# A minibinder against the helix and strand of a CinA domain

A tyrosine projects from a strand of the target, a CinA C-terminal domain-containing protein from Mycoplasmatota, toward a neighboring helix. The starting 63-residue minibinder lays its second helix beside this ring and runs its final strand along the target's.

Target sequence: MTNYSKDVFLQLLKYNYTIAFAESMTGGALASNLVLNPGASDVIGYSVVTYSDQVKIKHLNINPMLIDIHGVVSNVIAMEMAKSVRQIAESNIGVGITGNAGPTATGNAQVGEVWVAVDYLGEVYSYHLQLKQLSREEVIEQTVKVVYSMLNQLLKK

Starting binder: MKITIDLNEEQIIKLREKLIEKGIDPDSLPSAKNTDESIDKAMAAIIAMFEVNPGVVPTLEID

A model of the two together, with the target as the first chain:
Amino acid sequence: MTNYSKDVFLQLLKYNYTIAFAESMTGGALASNLVLNPGASDVIGYSVVTYSDQVKIKHLNINPMLIDIHGVVSNVIAMEMAKSVRQIAESNIGVGITGNAGPTATGNAQVGEVWVAVDYLGEVYSYHLQLKQLSREEVIEQTVKVVYSMLNQLLKK
Amino acid sequence: MKITIDLNEEQIIKLREKLIEKGIDPDSLPSAKNTDESIDKAMAAIIAMFEVNPGVVPTLEID
């Protein structure tokens, strides 16, 4: 597995920051990438893979009406996942990811559609990824790469 | 790659100024290549767009 997280890990150590991930589509790949770095327990403790709507509702306290209104693959849900996991973990940074890796479109989501939210010290950044012409594995890996790039840029500001 | 956002003219001017402050030439963002450098620049641009308009939610297309 390519280590996309080394620079982010070093920056988290530098600032004595902690991070938590609320993952859906990525299945734990964000957290597992950070754990590749020896000493990762200093920067990551709680993270969660909320792979169903009910798990998001129960364990992240996400309002089910927001899922009904916006769909689970949406900006609103990614932002709620990021805010909730940051609060639960009592971390400096929370990351929320929801999307469709494929190979088929499901529900309200196109293949390769990913919503990313980062709650950075209480400021929530979000964006939409459209990852075209990629396999399921490539969508997941490209998402991990892009998220760690975002985190690295936030930590440099 | 391609970034799609909905900003008015005044916000575009502010965005260009912030990108220059970050050492990013606003006209240098690649539109066709997926490289580590272009991804880093795209993320820096997204952060700048949020600073200009906190309600904006950009779309980043990668093929």
């Amino acid at each position: 597995m390519t280590n996309y997280s080394k620079d982010v890990f070093l920056q988290l150590l530098k600032y004595n920051y902690t991070i938590a991930f609320a993952e859906s589509m990525t299945g734990g790949a964000l957290a597992s990438n950070l754990v590749l770095n020896p000493g990762a327990s200093d920067v990551i403790g709680y993270s969660v893979v909320t792979y169903s709507d009910q798990v998001k509702i129960k364990h992240l306290n996400i309002n089910p009406m927001l899922i009904d209104i916006h769909g689970v693959v949406s900006n609103v849900i990614a932002m709620e996942m990021a805010k909730s996991v940051r609060q639960i973990a009592e971390s400096n940074i929370g990351v929320g990811i929801t999307g469709n890796a494929g190979p088929t479109a499901t529900g309200n989501a196109q293949v390769g559609e990913v919503w990313v939210a980062v709650d950075y010290l209480g400021e929530v950044y979000s964006y939409h990824l459209q990852l075209k012409q990629l396999s399921r594995e490539e969508v997941i890996e490209q998402t991990v790469k892009v998220v760690y790039s975002m985190l690295n840029q936030l930590l440099k500001k | 790659m391609k970034i799609t956002i909905d900003l008015n003219e005044e916000q575009i001017i502010k965005l260009r100024e912030k990108l220059i402050e970050k050492g990013i030439d606003p006209d240098s963002l690649p539109s066709a290549k997926n490289t580590d450098e272009s991804i880093d620049k795209a993320m820096a641009a997204i952060i700048a767009m949020f600073e200009v308009n906190p309600g904006v939610v950009p779309t980043l297309e990668i093929d």

All structures here are computed, as is every verdict on whether a change helps, harms or preserves binding. Each design is compared with the parent sequence, the best so far. Positions above 100, including that tyrosine, Y127, belong to the target, and lower ones to the binder.

## The middle of the helix and the loops

The M43->L mutant should bind the target less avidly than the parent sequence. M43 lies in the binder's second helix, touching target Y127, V146, S149, M150 and Q153. Leucine misses Q153, and nearby I39 loses K145 and V146. Methionine's longer, unbranched chain seems to fit better, and it stays.

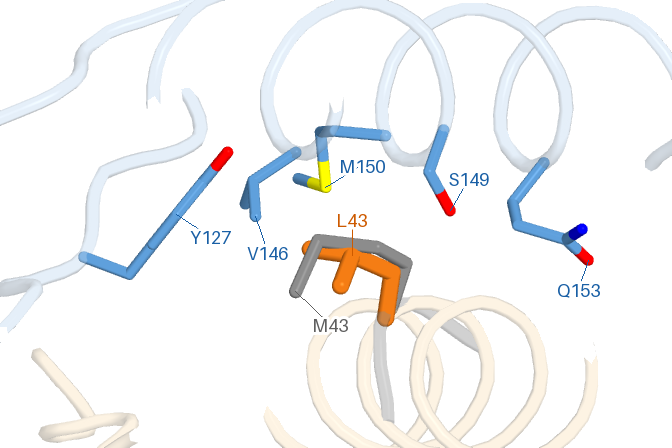
M43->L among target Y127, V146, S149, M150 and Q153, with the old side chain gray, the new one orange and the target's residues blue. Throughout, dashed lines are the polar contacts of just the one model drawn; the text counts only contacts that most of the models share.

Versus the parent sequence, I5->P/P30->G/D63->E is predicted to bind better, and it becomes the new parent. Loop positions 5 and 30 make no lasting target contact, while the terminal residue only grazes K132 before and after. Binder I46 gains contact with M150, but little else explains the improvement.

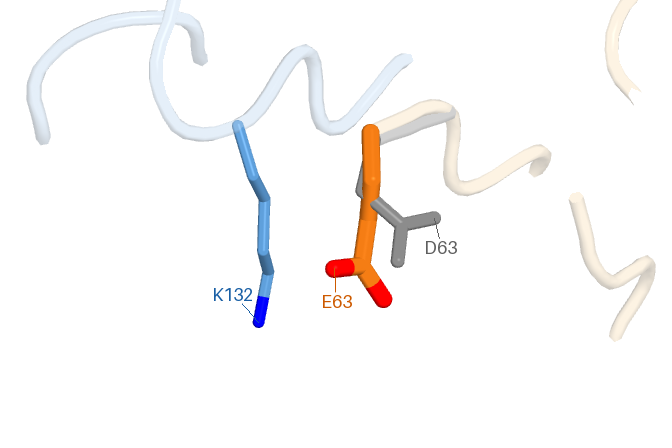
D63->E beside target K132.

The A32->S/K33->P variant probably binds better too in the model, so both changes carry forward. Neither loop position holds steady contact with the target, though distant I62 now meets Q142. Proline may stiffen the approach to the second helix, but its effect cannot be separated from serine's.

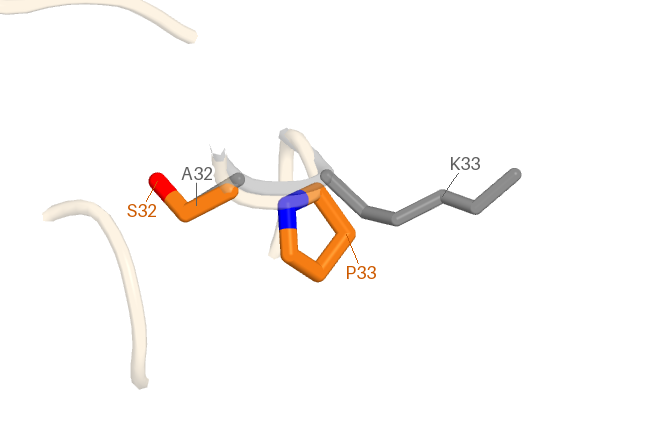
A32->S/K33->P, with no target residue close enough to draw.

The N34->F/M43->G variant's predicted affinity is far lower than the parent's. Phenylalanine in the loop rests against Q142, which asparagine only brushed. Glycine, however, gives up nearly all of methionine's contacts, and binder I39, I46 and I47 lose hydrophobic partners. An emptied center and a less stable helix are likely causes, though the changes come together.

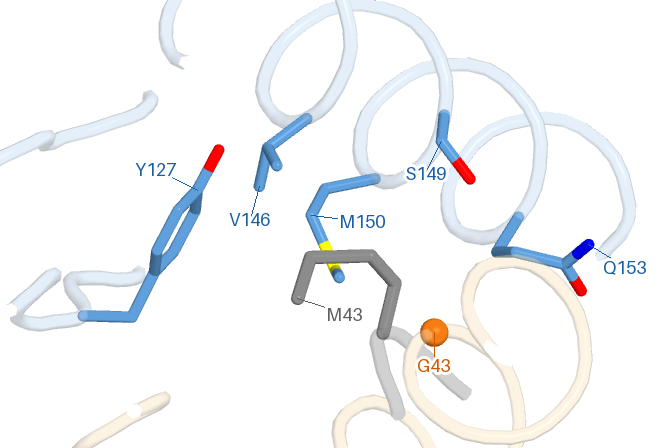
M43->G amid target Y127, V146, S149, M150 and Q153.

## The far end of the helix and the paired strands

For the T4->S/F50->H/V56->P variant, the predicted strength of binding shrinks. Histidine keeps F50's contact with target Y125 and adds a hydrogen bond to E123. Proline loses a faint loop contact with S126, and position 4 stays off the interface. The new bond evidently does not rescue the combination.

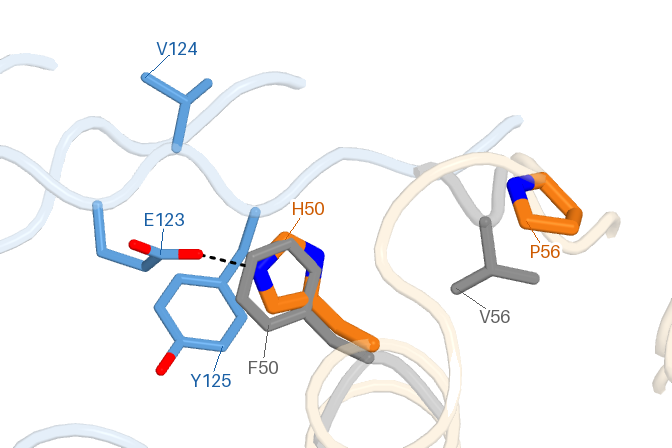
F50->H and V56->P near target E123, V124 and Y125.

The L60->R mutant should bind much less avidly than the parent sequence. L60, in the binder's final strand, makes backbone hydrogen bonds to H128 and Q130 and sets its side chain against L129. With arginine, the model cannot place the binder reliably. A long, charged side chain probably has no home in this greasy spot.

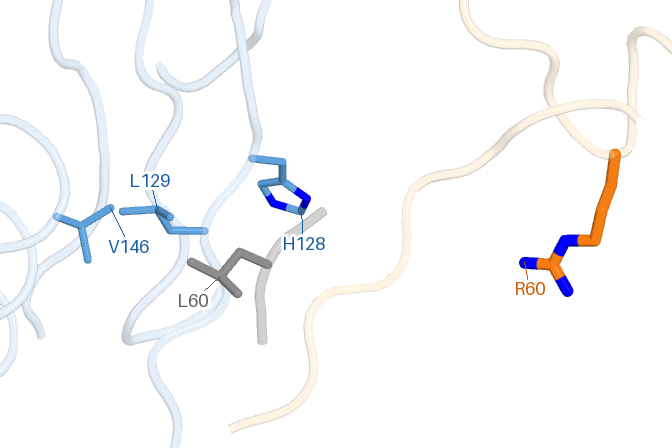
L60->R laid onto the parent's pose, near target H128, L129 and V146.

Versus the parent sequence, T59->N/L60->R is expected to bind far worse. T59 hydrogen-bonds to H128 and touches Q130, and threonine suits a strand better than asparagine does. Again no trustworthy pose emerges. Arginine does that on its own, so this design says little about position 59.

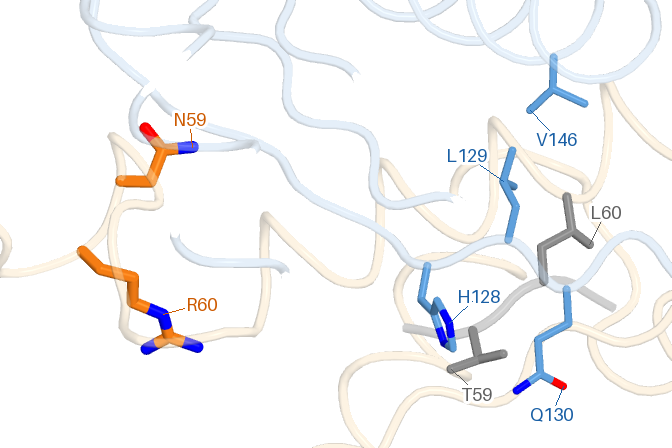
T59->N/L60->R laid onto the parent's pose, near target H128, L129, Q130 and V146.

## Along the helix face

The M43->N/F50->N/E51->D variant probably binds worse, by the model's estimate. N43 hydrogen-bonds to Y127, S149 and the backbone of V146. N50 still touches Y125, and D51 turns a faint contact with K157 into a salt bridge. Yet I46 loses M150, and T59 loses its hydrogen bond to H128. The polar gains seem poor payment for the lost hydrophobic bulk.

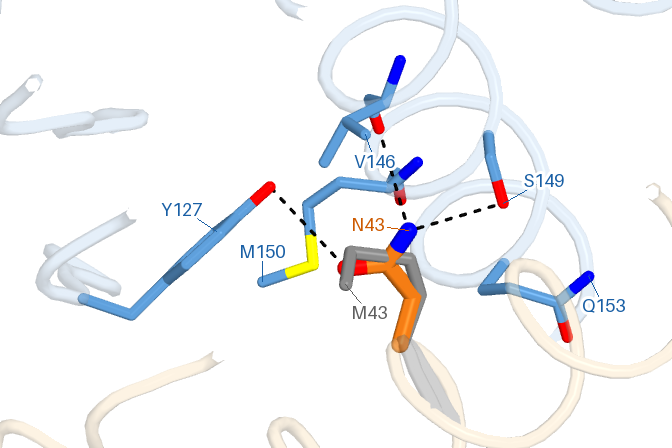
M43->N among target Y127, V146, S149, M150 and Q153.

The I46->A variant's computed affinity is higher than the parent's, and it takes over as parent. Isoleucine leaned on target Y127 and M150, whereas alanine hardly reaches the tyrosine. Binder F50 now meets Y127, V57 meets S126 and L60 meets V146, although I47, P58 and I62 give up contacts. The smaller, helix-friendly residue may let its neighbors settle more comfortably around the ring.

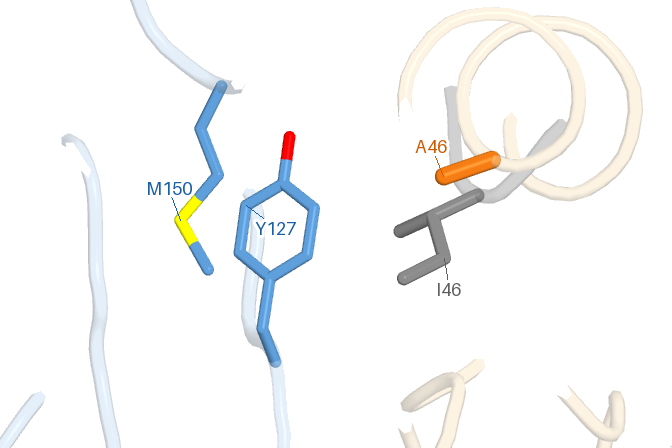
I46->A beside target Y127 and M150.

For the I39->N variant, the predicted strength of binding shrinks sharply. I39, a turn before M43, nestles against K145 and V146. Asparagine loses V146 and only skims K145 and S149. Valine and the carbon stem of lysine offer a nonpolar surface, which a short amide presumably covers poorly.

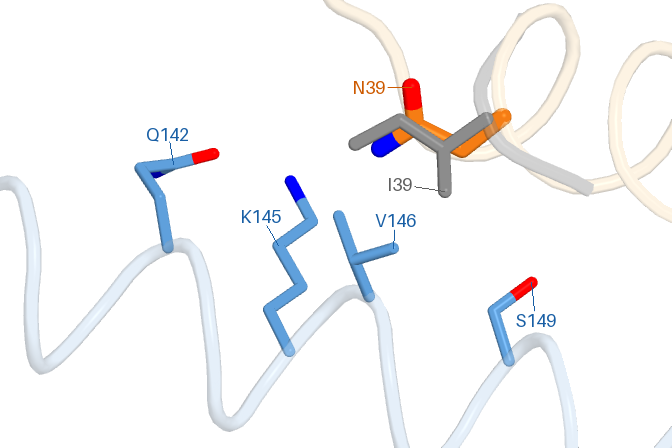
I39->N near target Q142, K145, V146 and S149.

The S38->D/A44->I/E51->D mutant should bind far less avidly than the parent sequence. Within the helix, position 38 stays clear of the target, I44 presses on Q153 where alanine grazed it, and D51 comes just within reach of K157. These contacts do not explain the drop. Aspartate's weak preference for helices might contribute.

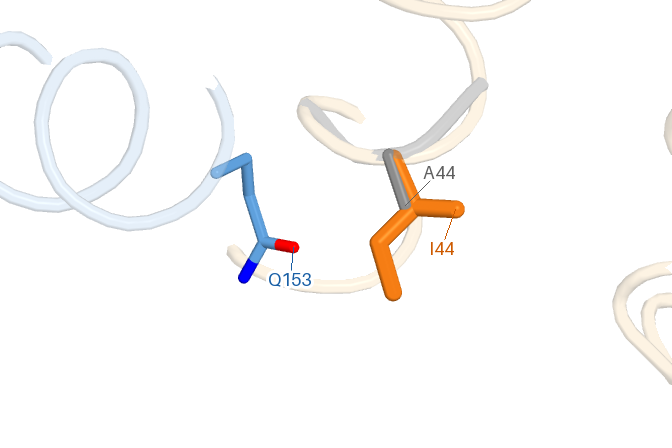
A44->I beside target Q153.

## The rim of the site and the ends of the helix

Versus the parent sequence, D40->V/E61->H is predicted to bind worse. Valine gives up the helix's hydrogen bond to S149. On the strand, histidine keeps contact with Q130 but loses glutamate's salt bridge to K132. Binder M43 also slips off Q153, and F50 off Y127. Either change could be responsible.

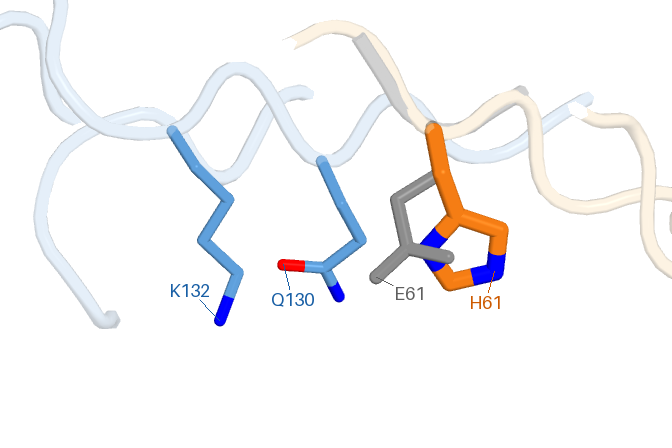
E61->H near target Q130 and K132.

The N34->D/I39->Q/F50->Y variant probably binds much worse in the model. Position 34 still only brushes Q142. Glutamine hydrogen-bonds to Q142 and keeps K145 but abandons V146. Tyrosine keeps Y125 and trades Y127 for M150 and a hydrogen bond to the S126 backbone, while M43 also loses Y127. Blame is uncertain, but the result echoes the earlier polar change at 39.

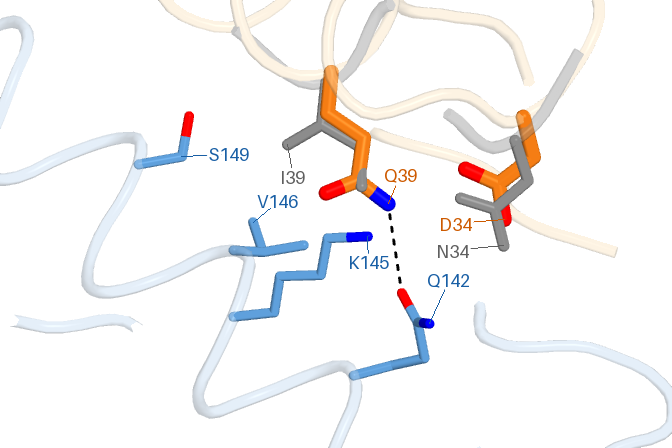
I39->Q and N34->D near target Q142, K145, V146 and S149.

The D36->E/I62->Y/E63->Q variant's predicted affinity is about the same as the parent's, so the parent stays. E36 loses aspartate's salt bridge to K145, and Q63 lets go of K132. Tyrosine keeps isoleucine's contact with L131, reaches L134 and hydrogen-bonds to Q142, but drops the backbone bond to K132. Gains and losses may cancel.

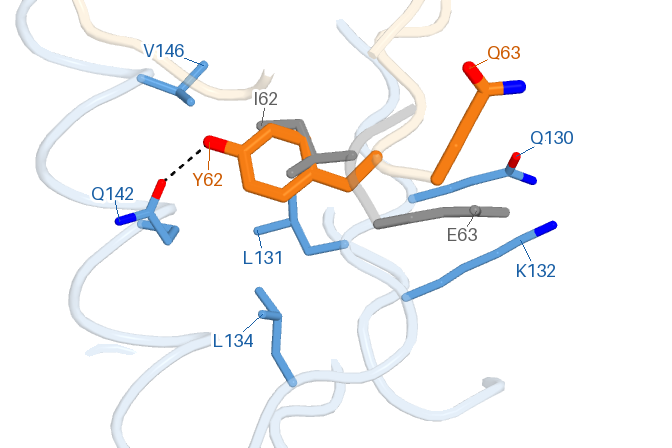
I62->Y and E63->Q near target Q130, L131, K132, L134, Q142 and V146.

For the N34->L/I47->L/F50->I variant, the expected strength of binding falls steeply. L34 remains marginal to Q142. L47 keeps Q153, L154 and K157 and adds Y125, while I50 retains both Y125 and Y127. The main loss is at M43, which leaves Y127 and Q153. Hydrophobic swaps may thus disturb a neighbor while keeping their own partners.

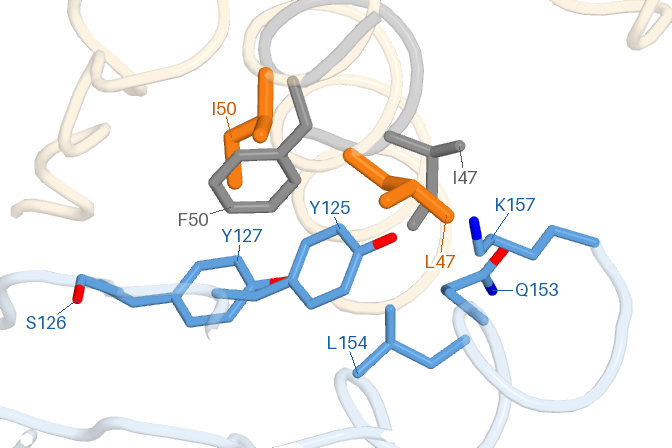
I47->L/F50->I near target Y125, Y127, Q153, L154 and K157.

The D40->M mutant should bind about as well as the parent sequence, and it is not kept. Methionine loses the hydrogen bond to S149 and only skims that serine and Q153. The bond therefore looks dispensable, which shifts suspicion in D40->V/E61->H toward the lost salt bridge or valine's poor fit in a helix.

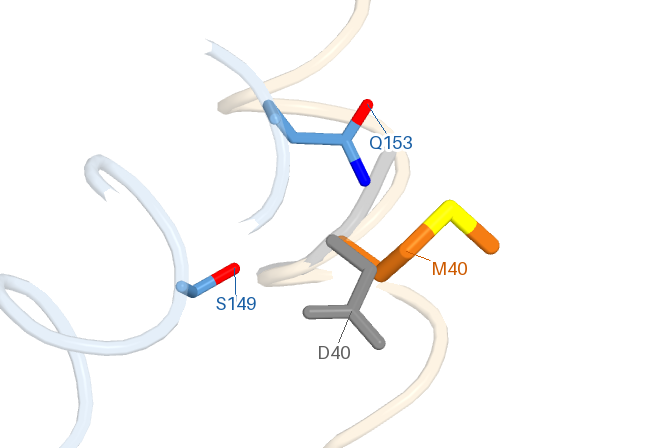
D40->M beside target S149 and Q153.

## The whole interface

The best design carries I5->P/P30->G/A32->S/K33->P/I46->A/D63->E. It is predicted to bind far better than the start, with a confidently modelled interface.

Final binder: MKITPDLNEEQIIKLREKLIEKGIDPDSLGSSPNTDESIDKAMAAAIAMFEVNPGVVPTLEIE

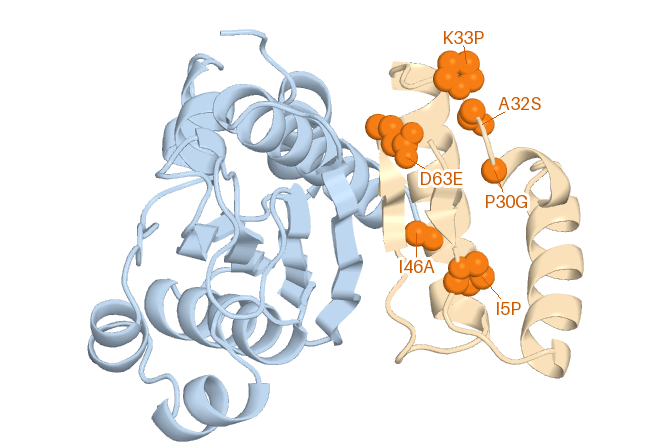
The final complex, with the target pale blue, the binder pale orange and the side chains that differ from the start as orange spheres.

The predictions favor a hydrophobic helix face joined to a paired strand. On the helix, single changes support isoleucine at 39 against target K145 and V146, methionine at 43 spanning Y127 to Q153, and a small alanine at 46. I47 and F50 extend the face over L154 and Y125, though they are only changed in combinations.

On the strand, the predictions favor leucine at 60 against L129 and V146, amid backbone pairing with H128, Q130 and K132. An acid at 61 facing K132 looks worth keeping, while position 40 and perhaps 62 allow more freedom. They disfavor arginine at 60, polar residues at 39 and a shorter side chain at 43, even when the replacement brings new hydrogen bonds.